# Side-chain replacements in a nanobody against an Rha family regulator

The target was an Rha family transcriptional regulator from Enterobacterales, possibly a single domain of the protein.

Target sequence: MNALDKAIHNAGSATKLAELLGISSMAISHWKRRHKGAIPSNHVFAIYNTTGVTPHELRPDLYPNPTDGLSKEQEA

Starting nanobody (VHH): QLQLVESGGGLVQAGGSMRLSCAASGSYDWDNTGWHRQAPGKQRELVAAIGETATRYDDSVKGRFTISRDNTKNTVYLQMNSLKVEDTAVYYCARVLKSDPNPLYWGQGTQVTVSS

Backbone model:
Amino acid sequence: MNALDKAIHNAGSATKLAELLGISSMAISHWKRRHKGAIPSNHVFAIYNTTGVTPHELRPDLYPNPTDGLSKEQEA
Amino acid sequence: QLQLVESGGGLVQAGGSMRLSCAASGSYDWDNTGWHRQAPGKQRELVAAIGETATRYDDSVKGRFTISRDNTKNTVYLQMNSLKVEDTAVYYCARVLKSDPNPLYWGQGTQVTVSS
């Protein structure tokens, strides 16, 4: 199960994932048809925030370590 | 002025209830919100999320926690009922902007402690 399929499963359906993300379900279908189900980089954190699927799982090319993108950084 | 402020945490006896708030500053068009929690010695985990029309809950809190949004106050709530000792954690809200859902913005966290 690739990361997009995991996100769809965690949301319950592609339609529900689209509703959680505020995008059309056609966009989800387009992502599934792309090579290896790649997610646009600008949706990685929105998917993490709504499904728990990590940035590393979604885009290992951008987040090569398993905990990349998960740490909260505090700023003064 | 991009700031998220959690409030509502504290100490509560097991079986009790508590309501957390995640207020966003400014007039930005905030979108989906996730409530995450981190217990001592554990990784942060997502417990509930809300989008425009849909909600999602982790199985560990389903039926006990309810996430909701007040459109007029730019505030997201997490109502926690039937609290258990294992719900003890620092709770963080995280939100994205509708216009650009990257990056993810985090609050500072609010401690929830459930005593037996």
């Amino acid at each position: 199960m690739n990361a997009l399929d995991k996100a769809i499963h965690n949301a319950g359906s592609a339609t529900k994932l689209a509703e959680l993300l505020g995008i059309s379900s056609m966009a989800i279908s387009h992502w599934k048809r792309r090579h290896k189900g790649a997610i646009p980089s600008n949706h990685v954190f929105a998917i993490y925030n709504t499904t728990g699927v990590t940035p590393h799982e979604l885009r290992p090319d951008l987040y090569p370590n398993p905990t990349d993108g998960l740490s909260k950084e505090q700023e003064a | 002025q991009l700031q998220l402020v959690e409030s509502g945490g504290g100490l509560v006896q097991a079986g009790g209830s508590m309501r957390l708030s995640c207020a966003a500053s400014g007039s930005y068009d905030w979108d989906n919100t996730g409530w995450h929690r981190q217990a001592p010695g554990k990784q942060r985990e997502l417990v509930a999320a809300i989008g425009e029309t849909a909600t999602r809950y982790d199985d560990s809190v389903k039926g006990r926690f309810t996430i909701s949004r007040d459109n007029t106050k730019n505030t997201v709530y997490l109502q926690m009922n039937s609290l258990k000792v294992e719900d003890t954690a620092v709770y963080y809200c995280a939100r994205v902007l509708k216009s650009d859902p990257n990056p993810l913005y985090w609050g500072q966290g609010t401690q929830v402690t459930v005593s037996s």

All structures and changes in binding were computed, and none was measured experimentally. Residues are numbered sequentially along each chain, not by an antibody scheme.

The starting nanobody met the target with all three CDR loops and part of its framework. Around the target's helical stretch from F45 to T51 lay N32 of CDR1, A49 of CDR2, A94, V96, N102 and L104 of CDR3, and framework residues H36, L46 and W106. In CDR2, A54, T55 and R56 reached the target's N10, K16, E19 and L20. Each variant was compared with the parent sequence, meaning the best design up to that point.

## 1. R56K

In CDR2, R56 hydrogen-bonded to the backbone of target N10 and lay against N10, L20 and T51. With lysine in its place, predicted binding was essentially unchanged, and the parent sequence was kept. K56 retained only the L20 contact, suggesting that the arginine's hydrogen bond and longer reach contributed little.

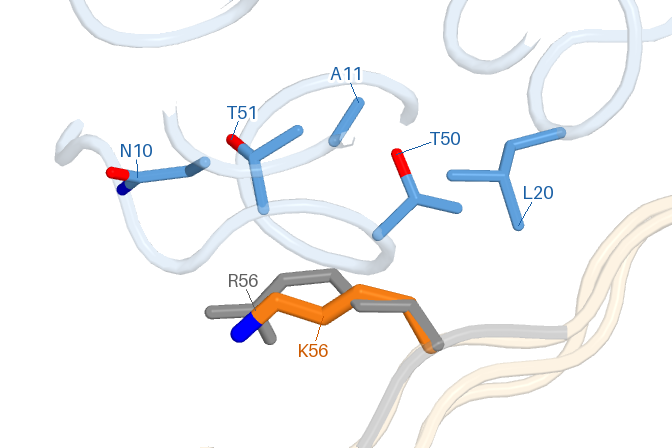
R56K near target N10, L20 and T51, with the old side chain gray, the new one orange and target residues blue. In every panel, a dashed line is a polar contact in that particular model; a bond that most other predictions lack is treated as absent in the text.

## 2. G34T

G34 of CDR1, which only grazed target N49, was replaced by threonine. The variant was far less likely to bind, by the model, and glycine stayed. No reliable arrangement of the complex emerged, so the cause is uncertain, but a branched side chain may not have fitted so close to the target helix.

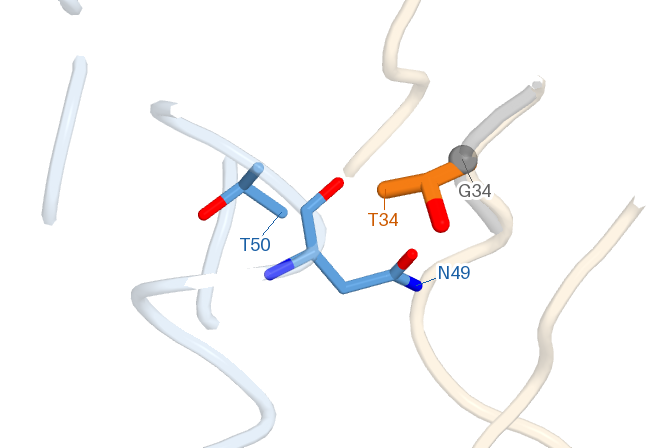
G34T laid onto the parent's pose, beside target N49 and T50.

## 3. A94H

Histidine replaced A94 of CDR3, whose backbone hydrogen-bonded to target N49. Predicted binding was greatly reduced, and the replacement was dropped. The nanobody could not be placed with confidence. A ring in the space of a methyl group plausibly crowded the close approach to N49.

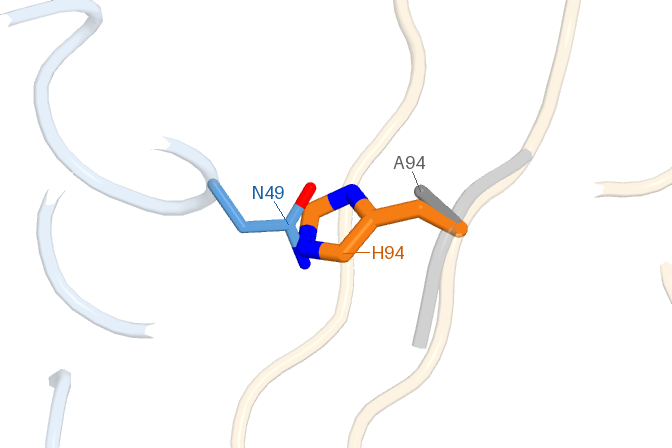
A94H superimposed on the parent's pose, with target N49.

## 4. P101W

Further along CDR3, P101 rested against target N42 and was changed to tryptophan. This gave a much poorer predicted binder, which was set aside. There was no dependable pose to inspect; the loss of proline's backbone constraint and the bulk of the indole are both possible causes.

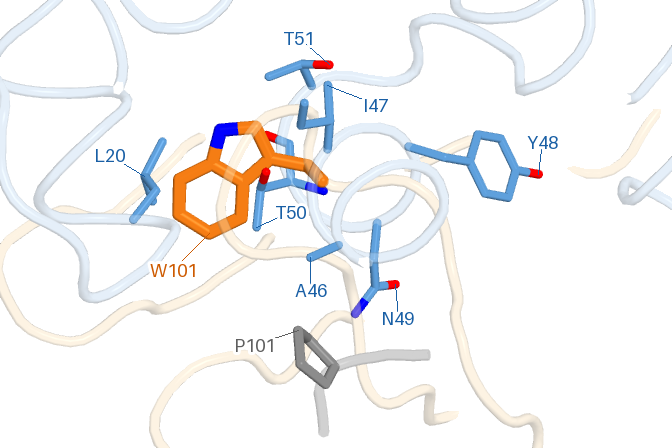
P101W laid onto the parent's pose, with target L20 and A46 through T51.

## 5. G51E

G51 of CDR2 lightly brushed target E19 and L20. When it became glutamate, the modelled interaction got much weaker, so glycine was retained. The geometry of the complex was left uncertain. A carboxylate near target E19 could have been repelled, or the loop may have needed glycine's small size and flexibility.

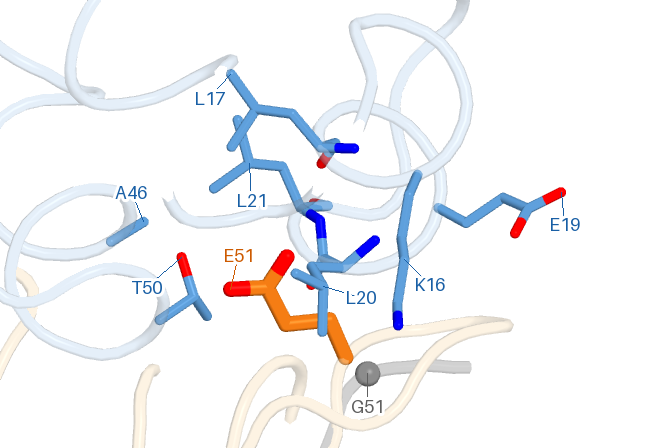
G51E overlaid on the parent's pose, near target K16, E19, L20 and L21.

## 6. P103R

Arginine replaced P103, a CDR3 residue with no consistent target contact. Predicted binding was improved, and this variant became the parent sequence. R103 made only glancing contact with target F45, Q74 and E75, while the neighbouring binder residue N102 came off F45. These contacts hardly explain the gain, though attraction to the acidic E75 or a freer loop backbone might have helped.

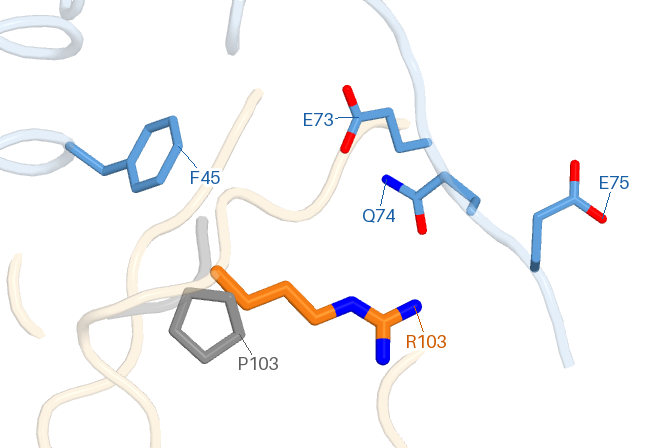
P103R with target F45, E73, Q74 and E75.

## 7. W30Y

W30 of CDR1, which made no persistent contact with the target, was exchanged for tyrosine. The modelled interaction was about as strong as before, and tryptophan stayed. Y30 did not engage the target either, so the choice between these rings apparently mattered little.

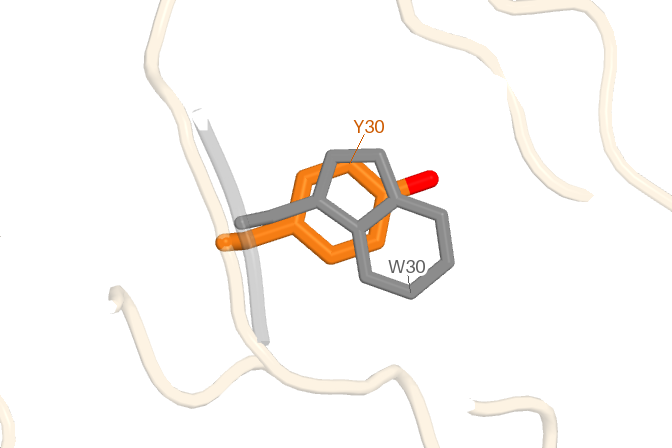
W30Y, with no target residue near enough to be drawn.

## 8. V96N

In the parent sequence, V96 of CDR3 leaned on target F45. Replacing it with asparagine left expected affinity about the same, and the change was not carried forward. N96 lay against target A46 instead. In the framework, W106 gained contact with target S71, while R44 lost a hydrogen bond to the backbone of target L70 and Y92 left target K72. Position 96 seemed to tolerate a compact polar side chain.

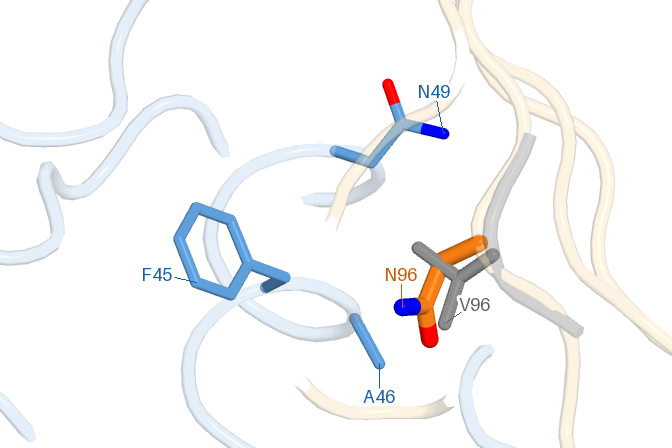
V96N beside target F45, A46 and N49.

## 9. A49S

The binder's A49, in CDR2, sat against target T50 and was changed to serine. The variant was neither a better nor a poorer predicted binder, so alanine remained. S49 kept the contact and added a hydrogen bond to the T50 backbone, while binder R44 lost its bond to target L70. The new bond may only have repaid the cost of taking a hydroxyl out of water.

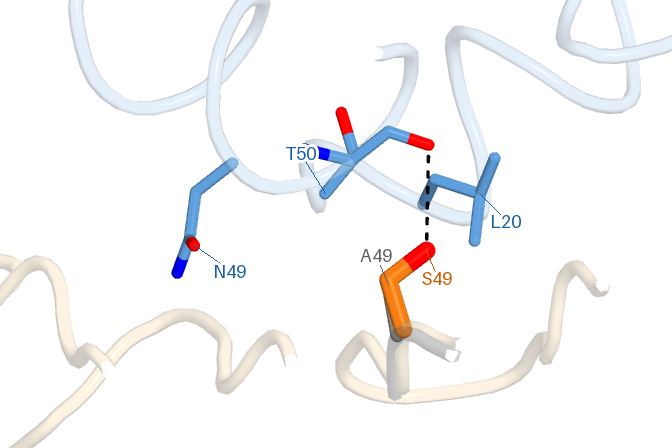
A49S with target L20, N49 and T50.

## 10. E52D

E52 of CDR2, which skimmed target E19, L20 and G22, was shortened to aspartate. Predicted binding hardly moved, and the parent sequence stood. D52 touched G22, and both it and binder T53 formed backbone-to-backbone hydrogen bonds with E19. Binder N32 also bonded to the backbone of target A46. Extra hydrogen bonds in a model evidently need not bring a net benefit.

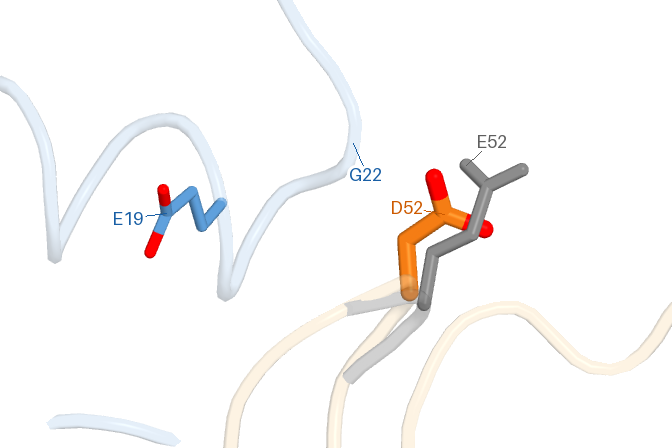
E52D next to target E19 and G22.

## 11. A94T

Threonine was placed at binder position 94, where alanine's backbone bonded to target N49. The replacement was expected to reduce affinity and was not kept. T94 still hydrogen-bonded to N49, and binder V96 gained contact with that residue. Since threonine cost less than histidine had, the likeliest reading is a tight site where the penalty grows with size.

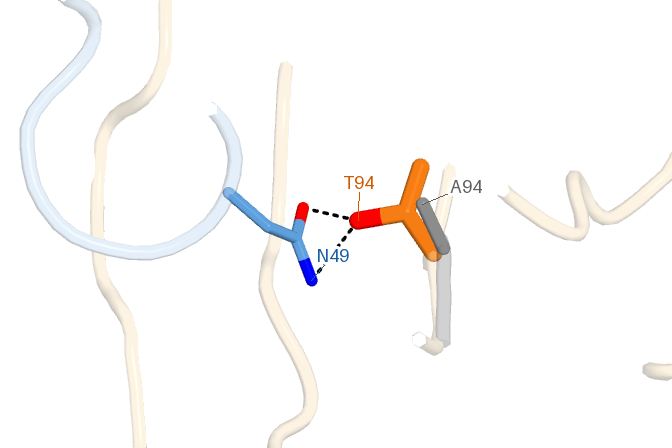
A94T beside target N49.

## 12. A49Y

Tyrosine replaced the binder's A49, which lay against target T50. By the model, this variant was much less likely to bind, and it was discarded. Y49 touched target L20, N49 and T50 and hydrogen-bonded to the L20 backbone, while binder W106 reached target S71. However, the binder's N32, A54 and Y92 lost their respective contacts with target T50, K16 and K72. Where serine had fitted, the large ring probably wedged the surrounding surfaces apart.

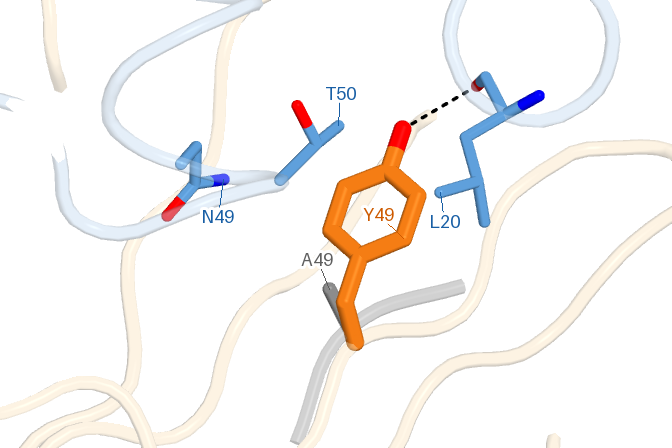
A49Y among target L20, N49 and T50.

## 13. N32Y

N32 of CDR1 hydrogen-bonded to target N49 and rested on T50. With tyrosine there, the modelled interaction became far weaker, and asparagine was retained. The nanobody shifted, with Y32 lying against target L62 and bonding to its backbone. The binder's R44, Y92 and L104 lost their respective interactions with target L70, K72 and N49. Tyrosine presumably could not reproduce the short amide's fit in the original orientation.

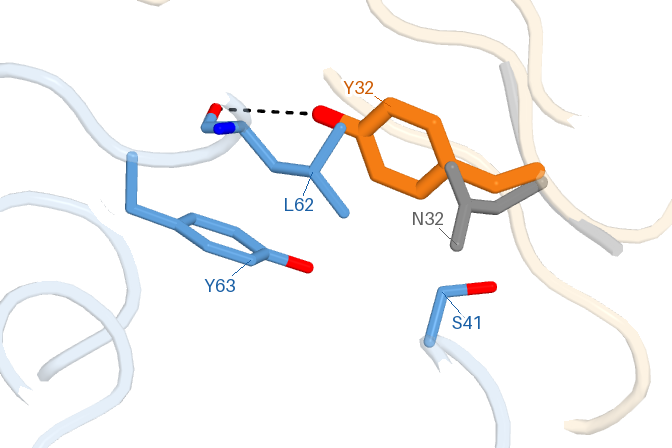
N32Y with the parent nanobody laid onto the new pose, near target S41, L62 and Y63.

## 14. D31I

D31 of CDR1, in marginal contact with target L20, L21 and A46, was replaced by isoleucine. The result was a better predicted binder and became the parent sequence, with R103 still in place. I31 settled against L21, and binder N32 gained hydrogen bonds to the backbones of target L20 and A46, although R56 lost its packing against target N10. A nonpolar side chain likely suited this hydrophobic patch better than a carboxylate, and may have helped seat its neighbour.

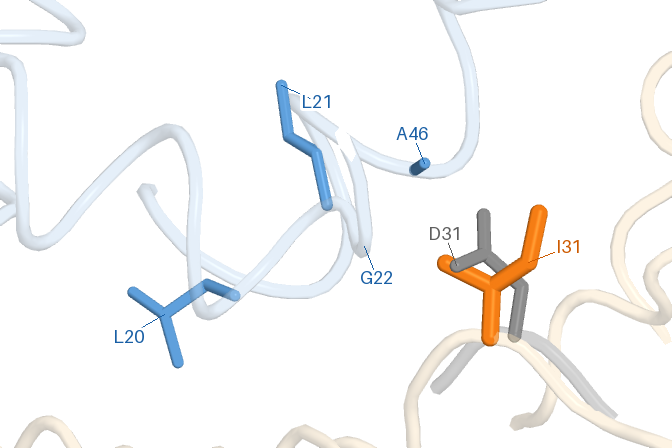
D31I with target L20, L21, G22 and A46.

## 15. V96L

The binder's V96, now touching both F45 and A46 of the target, was enlarged to leucine. Predicted binding was reduced, so valine stayed. L96 kept both contacts, and the binder's L46 and R56 gained packing against target G52 and N10, respectively, but N32 lost its bond to the backbone of target A46. As the smaller asparagine had been tolerated, leucine's extra volume may have disturbed the fit nearby.

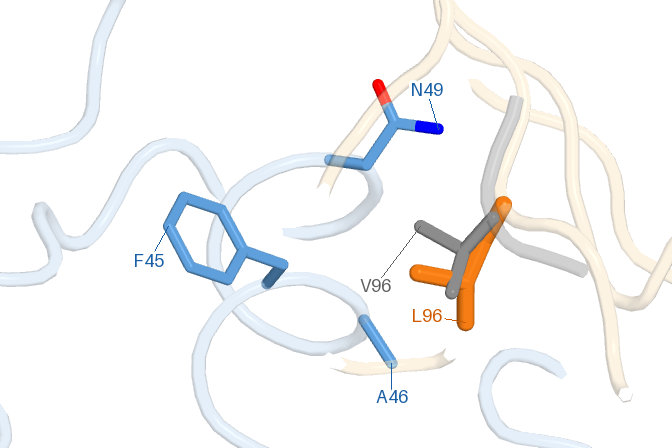
V96L near target F45, A46 and N49.

## 16. I31M

Methionine replaced the binder's I31, which rested against target L21. Expected affinity was much the same, and isoleucine was kept. M31 lay against target A46 instead, binder N32 also gained packing there, and R56 regained its packing on target N10. Either hydrophobic side chain appeared able to use this patch.

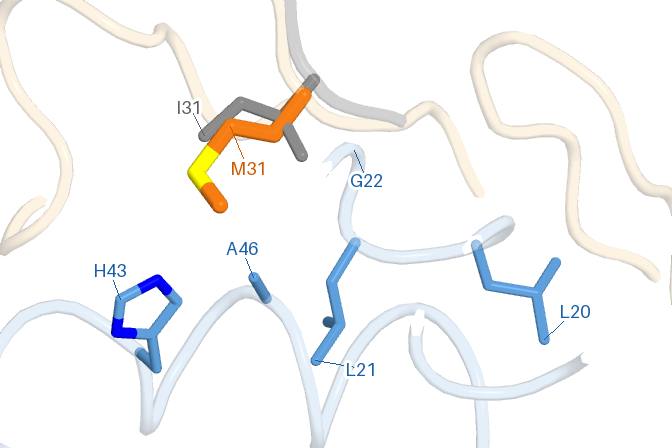
I31M with target L20, L21, H43 and A46.

## The best design and what the target favors

The best design was D31I/P103R, a far better predicted binder than the starting nanobody, with a confidently modelled interface.

Final sequence: QLQLVESGGGLVQAGGSMRLSCAASGSYDWINTGWHRQAPGKQRELVAAIGETATRYDDSVKGRFTISRDNTKNTVYLQMNSLKVEDTAVYYCARVLKSDPNRLYWGQGTQVTVSS

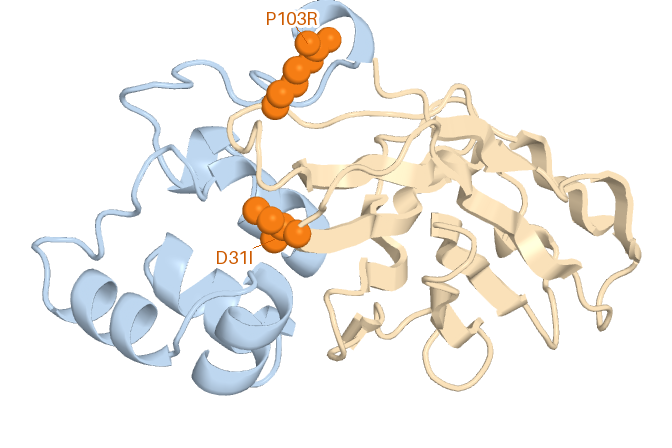
The whole final complex, with the target pale blue, the nanobody pale orange and the D31I/P103R side chains as orange spheres.

The modelled interface centred on target N49, which hydrogen-bonded to the binder's N32, H36 and A94 backbone. Around it, the binder's L46, A49, V96 and L104 covered the target helix from F45 to T51. CDR1 and CDR2 held the target's K16 to L21 region, and framework residues R44, Y92 and W106 met target K72. The framework positions and L104 were never varied, so their importance is inferred from contacts alone.

In the binder, the predictions favor a hydrophobic residue at 31, asparagine over tyrosine at 32, and arginine over proline at 103. Where the nanobody comes close to the target's helices, they favor small side chains: glycine at 34 and 51, alanine at 94, alanine or serine at 49, and valine or asparagine at 96. Conservative replacements at 30, 52 and 56 make little difference. The predictions argue against tryptophan in place of P101, glutamate at 51, and added bulk facing target N49 and T50, even when the larger side chain makes new contacts of its own.